# Reading the interface between a nanobody and a DUF1659 protein

The target is a DUF1659 domain-containing protein from Clostridium, and the sequence used may be just one domain of it. The site is a largely hydrophobic helix, bordered by loops and a strand that carry polar and charged side chains.

Target sequence: MAATLTDNKLVIRYKVGVNEAGRDIFKQQTLKNINPEVTDEKLVEISDLVAAVLDYSVAAVRKDQSFALSR

Starting nanobody (VHH, 113 residues): QVQLQESGGGLVQAGGSLRLSCAASGNTSSTKRAGWYRQAPGKEREFVAAIFDYDITIYADSVKGRFTISRDNAKNTVYLQMNSLKPEDTAVYYCASLVKKYWGQGTQVTVSS

Here is the predicted structure of the unmutated complex.
């Protein structure tokens, strides 16, 4: 019984502004094919740097993984 | 002392391609986190593309799908491949070290219609 990682993605949700009604505007970016050896601490660090470069605020960061199961 | 030298700019017709290079001298850490910015006359400098640890890359919406940032660690050089160029891509392009917060001198890209 084995699970093989088939996708490793970093998903960053940004606050990019406020609409006319005063509610936050969000955007999301998915960075695909992330090396699975990258630590969670490093992924958060990189997410903060990416947001800073884009002049956005980070609202959420997650890692999405998919696995194929085999016997 | 770290210095960044851009090259590869020039005049090109719309729809054409150019490859910009950014050579870092002195310190190899200057290209671990690097980016490209551009400034058109009368406009503020804007972000174009960046490359981070593990070759994680990001792009401004205006260039996504047309531009590709890459890095050659052996040559301490960062590249920007620019395809499907438009007149609105006309600007001085600057290489930046996001680790050391240095800018290069810039290279002019002019896209004629």
């Amino acid at each position: 019984m084995a699970a093989t990682l088939t996708d490793n993605k970093l998903v960053i949700r940004y606050k990019v502004g406020v609409n006319e009604a005063g509610r936050d505007i969000f955007k999301q970016q998915t960075l695909k094919n992330i090396n699975p050896e990258v630590t969670d601490e490093k992924l958060v660090e990189i997410s903060d740097l990416v947001a800073a470069v884009l002049d956005y605020s980070v609202a959420a960061v997650r890692k999405d993984q998919s696995f194929a199961l085999s016997r | 002392q770290v210095q960044l030298q851009e090259s590869g700019g020039g005049l090109v017709q719309a729809g054409g391609s150019l490859r910009l290079s950014c050579a870092a001298s002195g310190n190899t850490s200057s290209t671990k986190r690097a980016g490209w910015y551009r400034q058109a006359p009368g406009k503020e400098r804007e972000f174009v593309a960046a490359i981070f640890d593990y070759d994680i890359t990001i792009y401004a919406d205006s260039v996504k799908g047309r531009f590709t940032i890459s890095r050659d660690n052996a040559k301490n050089t960062v590249y920007l491949q620019m395809n499907s160029l438009k007149p609105e891509d006309t600007a001085v392009y600057y290489c930046a070290s996001l680790v050391k917060k240095y800018w290069g001198q810039g290279t002019q890209v002019t896209v004629s219609s």

All structures and binding changes here are computed, and none has been checked by experiment. Numbering is sequential along each chain and follows no antibody scheme.

In the starting model, the binder's F47, F52, I56 and I58 cover a hydrophobic surface that includes target I46, L49, V50 and V53. Binder Y54 rests on a target loop, while binder R33, D53 and D61 form salt bridges with target E45, K42 and K27, respectively. Each round edits the working design, the best so far, and is compared with it.

## 1. I58V+L98D

Would dropping I58V+L98D mean missing a better binder?

Result: Yes, it is predicted to bind better. In CDR2, the smaller V58 keeps target L31 and V50 but lets go of V53 and L54. D98 in CDR3 finds no lasting partner, yet nearby binder K100 now meets target V53 and forms a salt bridge with target D55. The benefit may therefore be indirect, though neither edit can be credited alone. Both enter the working design.

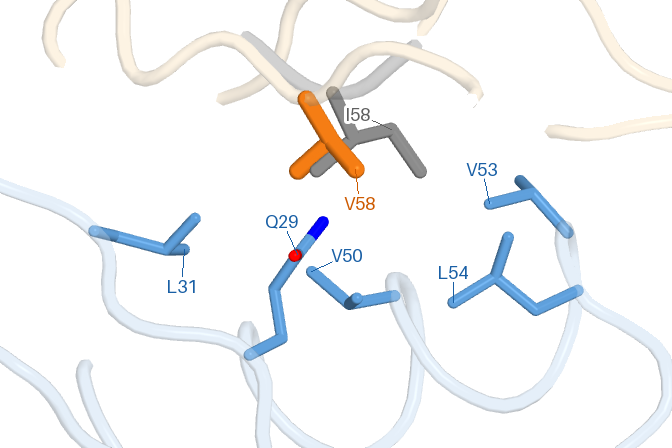
I58V beside target L31, V50, V53 and L54, with the old side chain gray, the new one orange and target residues blue. Throughout, dashed lines are the polar contacts of just the one model drawn; only those that persist from model to model count as bonds in the text.

## 2. I56M+Y59N

Does I56M+Y59N bind better or worse than the working design?

Result: Neither; predicted binding is about the same. Methionine at CDR2 position 56 preserves the contacts with target I34 and I46 and adds L31, while binder position 59 only grazes target Q29 with either side chain. One greasy residue seems to stand in for another. The edits are not kept.

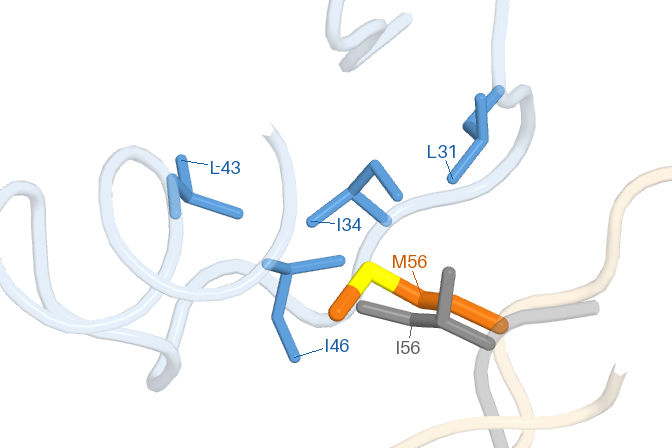
I56M among target L31, I34, L43 and I46.

## 3. F52K+Y59S

True or false: F52K+Y59S strengthens binding.

Result: False; predicted binding is far weaker. The binder's F52, in CDR2, lies against target L49, V50 and V53, whereas its Y59 hardly reaches the target. The variant cannot be placed reliably, so its contacts are unknown. Putting a charge on a hydrophobic patch is a plausible cause, but the two edits are not separated.

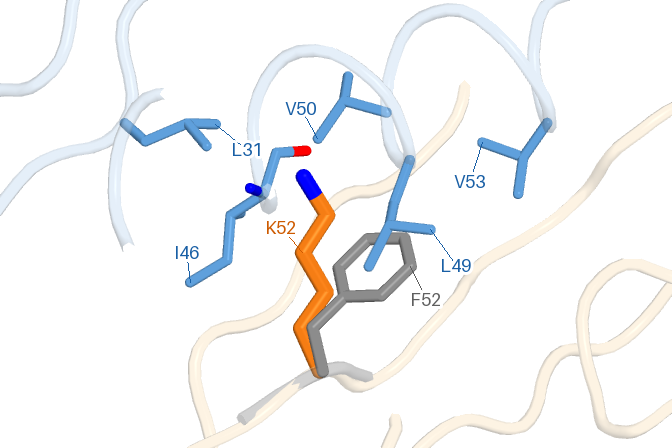
F52K laid onto the earlier design's pose, near target I46, L49, V50 and V53.

## 4. A50P+D53Y

Up, down or flat: where does A50P+D53Y take binding?

Result: Down, in the prediction. Within CDR2, P50 settles against target V53, and Y53 trades the aspartate's salt bridge with target K42 for contact with target I46 and L49. Binder R33 also loses its bridge to target E45. The added packing apparently fails to repay the lost charge pairs, although proline could also strain the backbone.

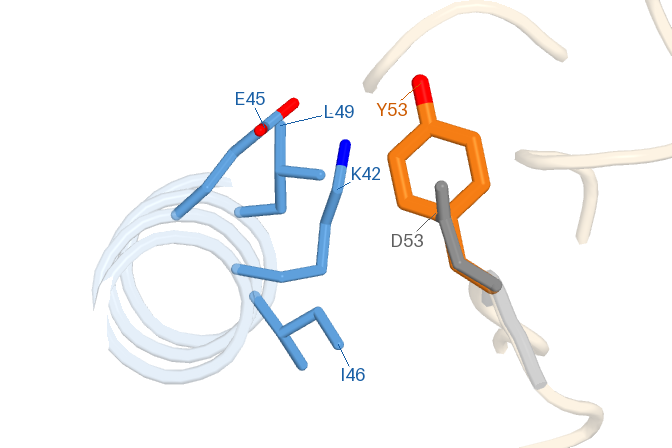
D53Y with target K42, E45, I46 and L49.

## 5. K100R

If K100R leaves the panel, does a better binder go with it?

Result: No, it is expected to bind about the same. The CDR3 arginine keeps lysine's hydrogen bond to the backbone of target A52 and adds one to that of V53, but gives up the salt bridge with target D55. Elsewhere, binder D61 pairs with target K27. Gains and losses may cancel, and K100 stays.

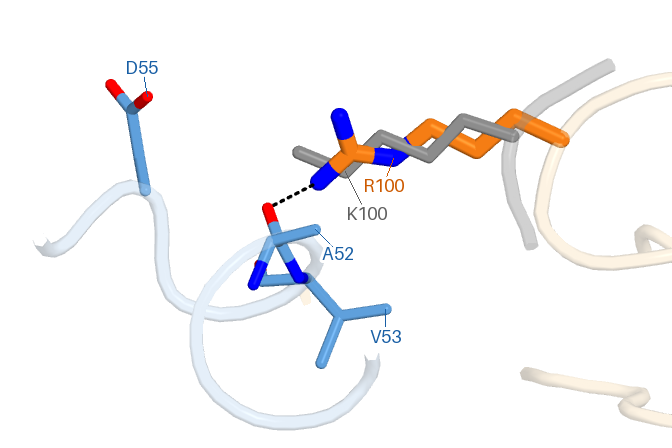
K100R next to target A52, V53 and D55.

## 6. R33N+F52N

Suppose you could order R33N+F52N: would it bind better or worse?

Result: Worse; computed binding drops sharply. The edits remove both the CDR1 arginine that pairs with target E45 and the ring that covers target L49, V50 and V53. No dependable pose emerges. A small polar asparagine is probably a poor substitute for that ring, though either edit could contribute.

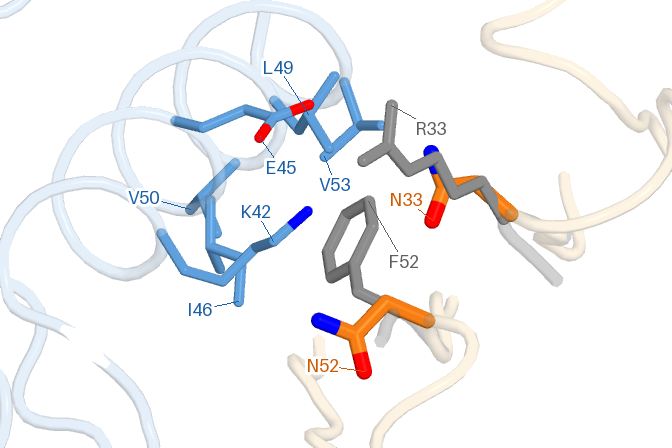
R33N+F52N laid onto the earlier design's pose, with target K42, E45, L49, V50 and V53.

## 7. F52D

True or false: F52D improves binding to the target.

Result: False; modelled binding becomes far weaker. Again the binder has no trustworthy placement, and this time position 52 alone is responsible. Aspartate is costly to strip of water, and target L49, V50 and V53 offer it no compensating charge, which likely compounds the loss of the ring.

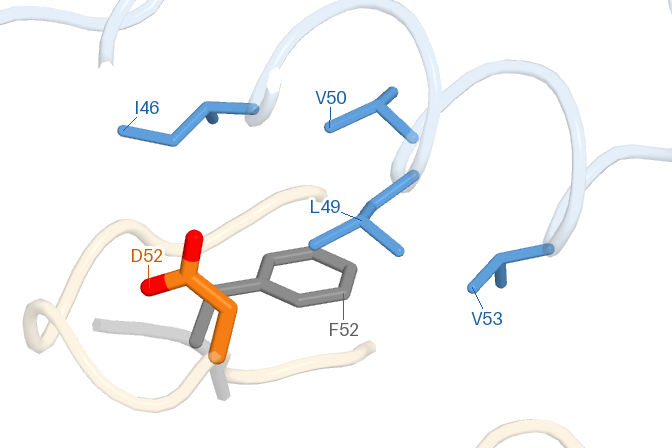
F52D facing target I46, L49, V50 and V53.

## 8. F52V+K100M

Does binding go up, go down or stay flat with F52V+K100M?

Result: Down, by a large predicted margin. Binder V52 still touches target L49 but no longer V50 or V53, suggesting that hydrophobicity needs enough size behind it. Binder M100 loses the lysine's hold on target A52, V53 and D55. The damage cannot be divided between the edits.

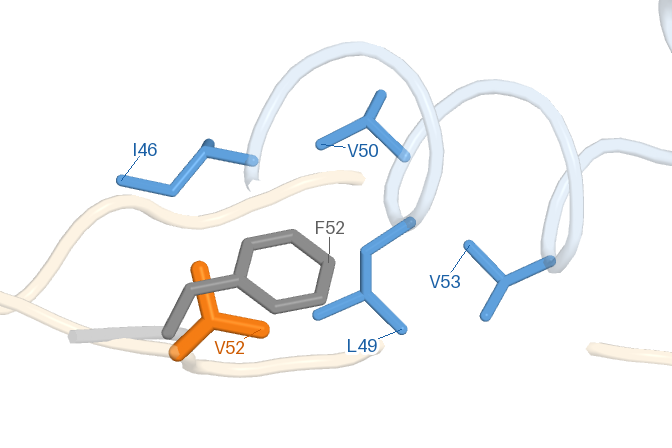
F52V beside target I46, L49, V50 and V53.

## 9. V99I

Would skipping V99I mean overlooking a better binder?

Result: No, predicted binding is essentially unchanged. Valine at this CDR3 position only brushes target L49, A52 and V53, while the longer isoleucine sits against them. The contacts do not explain why the closer fit brings no benefit. The working design keeps V99.

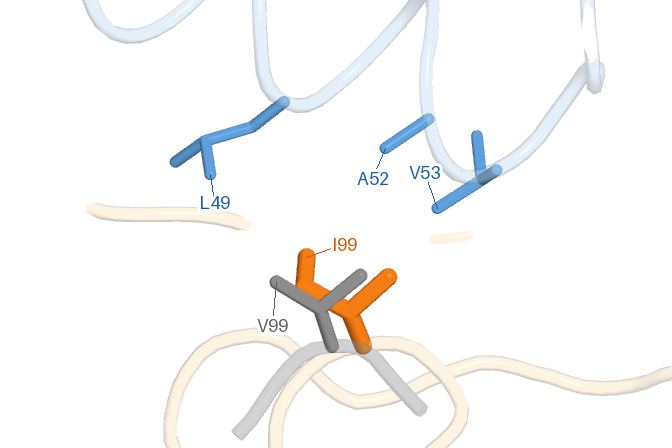
V99I with target L49, A52 and V53.

## 10. Y54W+T57I

Is Y54W+T57I a better or worse binder than the working design?

Result: Better; predicted binding improves. In CDR2, Y54 contacts target V38 and K42, whereas W54 spreads across the target loop at N35, E37 and V38. Binder position 57 only skims target L31 before and after, and binder D53 gains contact with target I46. The broader ring is an appealing explanation, but it is not tested alone. Both edits are carried forward.

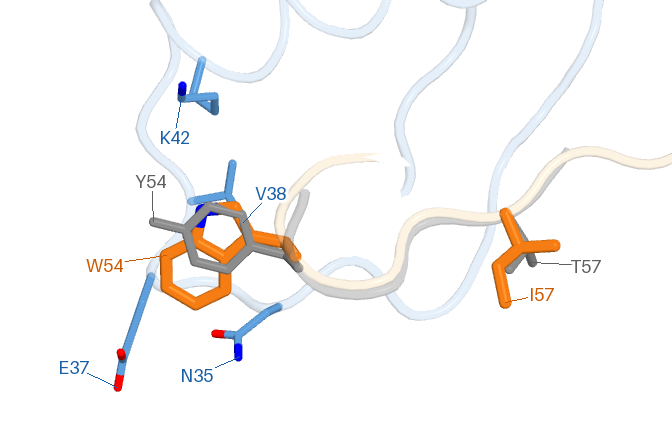
Y54W+T57I with target N35, E37, V38 and K42.

## 11. D53N

True or false: D53N tightens binding.

Result: False; binding is predicted to weaken. Asparagine has nearly the shape of aspartate but no charge. The binder loses its salt bridge with target K42, and its N53 scarcely reaches target I46. Together with round 4, this suggests that the negative charge matters here.

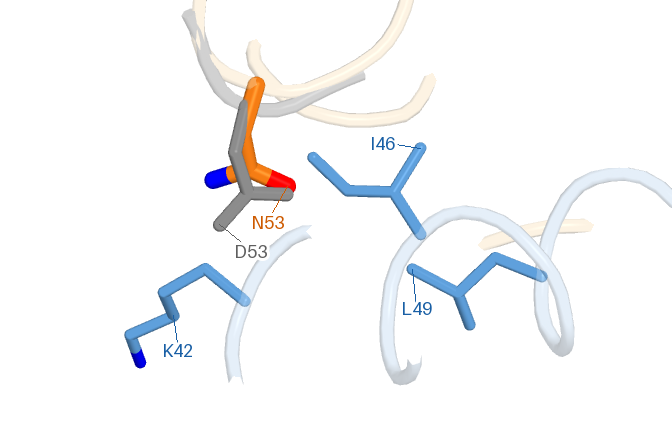
D53N near target K42, I46 and L49.

## 12. R33Y+V58K

Up, down or flat: how does R33Y+V58K affect binding?

Result: Down, and steeply, in the model. Binder Y33 contacts target V53 in place of the arginine's partners, E45 and L49. Binder K58 leaves target L31 and V50 for L54 and a hydrogen bond with Q29. Lysine may be ill suited to the hydrophobic spot valine fills, but its effect is entangled with the tyrosine's.

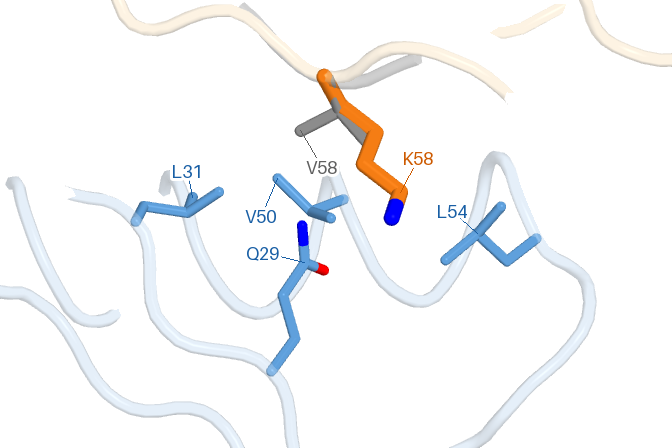
V58K among target Q29, L31, V50 and L54.

## 13. R33T+V99W

Would setting R33T+V99W aside cost you a better binder?

Result: No, predicted binding declines. Binder W99 gains contact with target L49, but T33 nearly loses that residue and makes no salt bridge with target E45. Binder D53 also stops packing against target K42 and I46, and binder K100 loses its hydrogen bond to target A52. The pair may unsettle its neighbours.

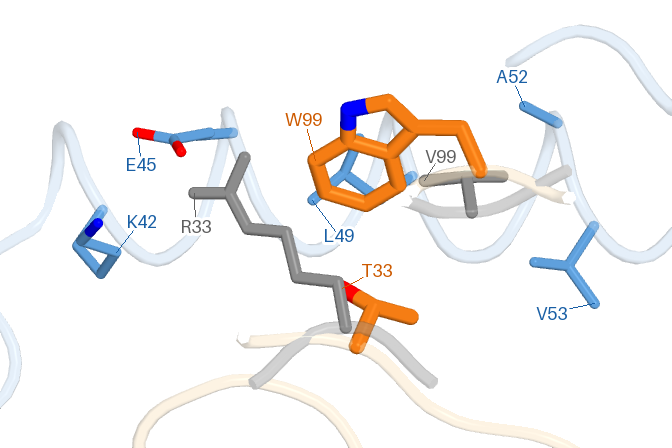
R33T+V99W with target K42, E45, L49, A52 and V53.

## 14. R33D

If you order R33D, should you expect better or worse binding?

Result: Better; computed binding improves. Binder R33 pairs with target E45 but also sits near the positive target K42. D33 makes only glancing contact with target V53, while binder K32 takes over the E45 bridge and framework Y37 gains contact with target V53.

The E45 pairing thus survives, with no such handover appearing in rounds 12 and 13. Binder K32 is itself close to target K42, so rearrangement seems a likelier explanation than simple relief of repulsion. R33D joins the working design.

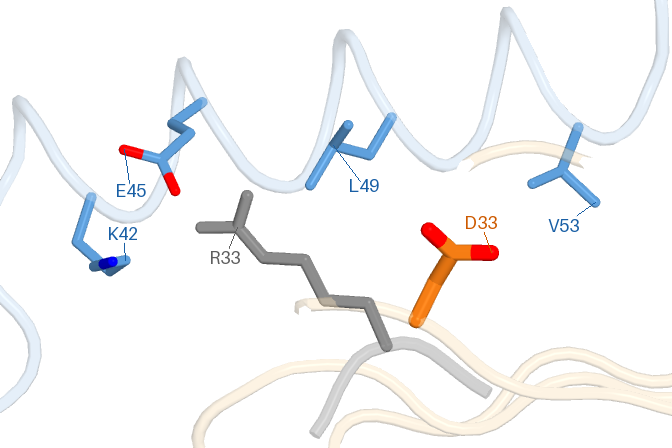
R33D with target K42, E45, L49 and V53.

## 15. W54G

True or false: W54G makes binding stronger.

Result: False; predicted binding falls a long way. The binder's tryptophan covers target N35, E37 and V38, while glycine retains only a trace of contact with V38. This single edit supports a role for the large ring, although added flexibility in CDR2 may also hurt.

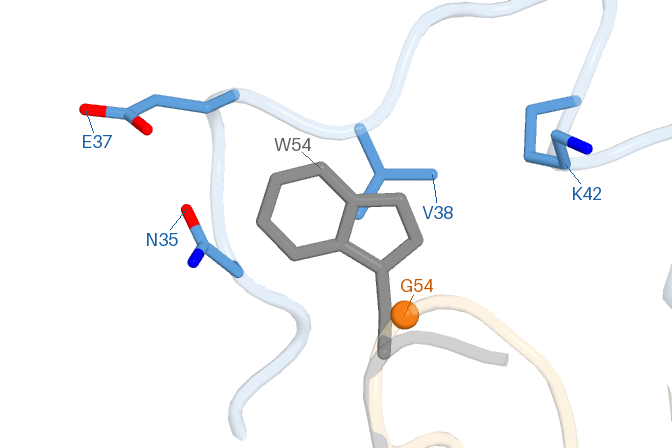
W54G beside target N35, E37, V38 and K42.

## 16. K32S+W54L

Is binding up, down or flat with K32S+W54L?

Result: Down, with a large predicted loss. Binder S32 stays against target L49 but gives up the salt bridge with E45. Binder L54 keeps target V38 and reaches I46, leaving N35 and E37 uncovered. Either the missing charge pair or the reduced loop coverage could be responsible.

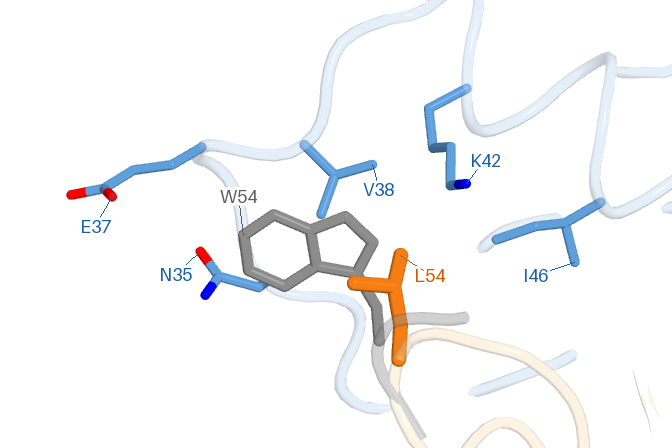
W54L with target N35, E37, V38, K42 and I46.

## 17. F52Y+W54L

Would leaving out F52Y+W54L mean passing up a better binder?

Result: No, it is predicted to bind far worse. Binder F52 by now contacts target I46, L49, V50 and V53, and binder W54 covers the adjoining loop. The variant yields no reliable pose. Tyrosine might bury an unpaired hydroxyl, but W54L also appears in the previous loss, so the hydroxyl cannot be singled out.

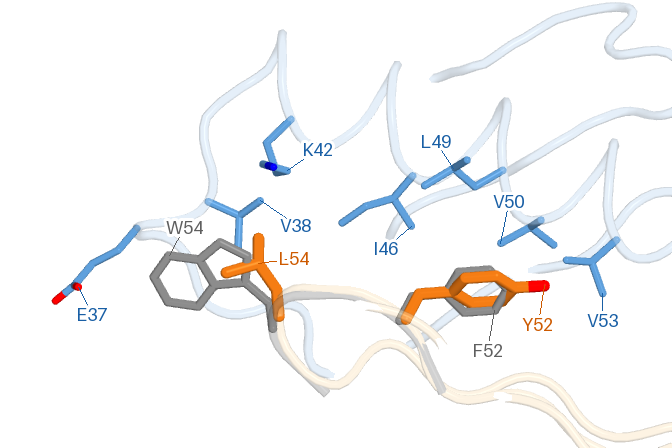
F52Y+W54L laid onto the earlier design's pose, near target E37, V38, I46, L49, V50 and V53.

## What this target wants from a binder

The overall best is the working design from round 14, carrying R33D+Y54W+T57I+I58V+L98D. It is predicted to bind far better than the start, and its interface is modelled with confidence.

Final sequence: QVQLQESGGGLVQAGGSLRLSCAASGNTSSTKDAGWYRQAPGKEREFVAAIFDWDIIVYADSVKGRFTISRDNAKNTVYLQMNSLKPEDTAVYYCASDVKKYWGQGTQVTVSS

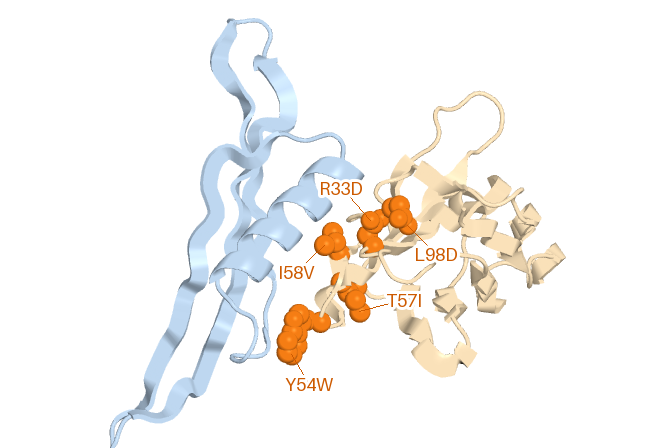
The whole final complex, with the target pale blue, the binder pale orange and side chains that differ from the start as orange spheres.

The predictions favor an interface built around CDR2, with phenylalanine at binder position 52 on the hydrophobic helix and tryptophan at 54 across the target loop. Binder Y37, F47, I56 and V58 extend the nonpolar contact. Conservative hydrophobic swaps at binder positions 56 and 99 appear tolerated but bring no gain.

Around that core, they favor complementary charges: binder D53 for target K42, and binder K32, with aspartate beside it at 33, for target E45. At binder position 100, lysine or arginine can hydrogen-bond to the backbone at the helix's end.

The clearest things to avoid in the binder, each predicted to weaken binding on its own, are aspartate at 52, neutral asparagine at 53 and glycine at 54. Paired edits also argue, less directly, against the other replacements tried for F52, leucine at 54, lysine at 58 and leaving target E45 without a positive partner.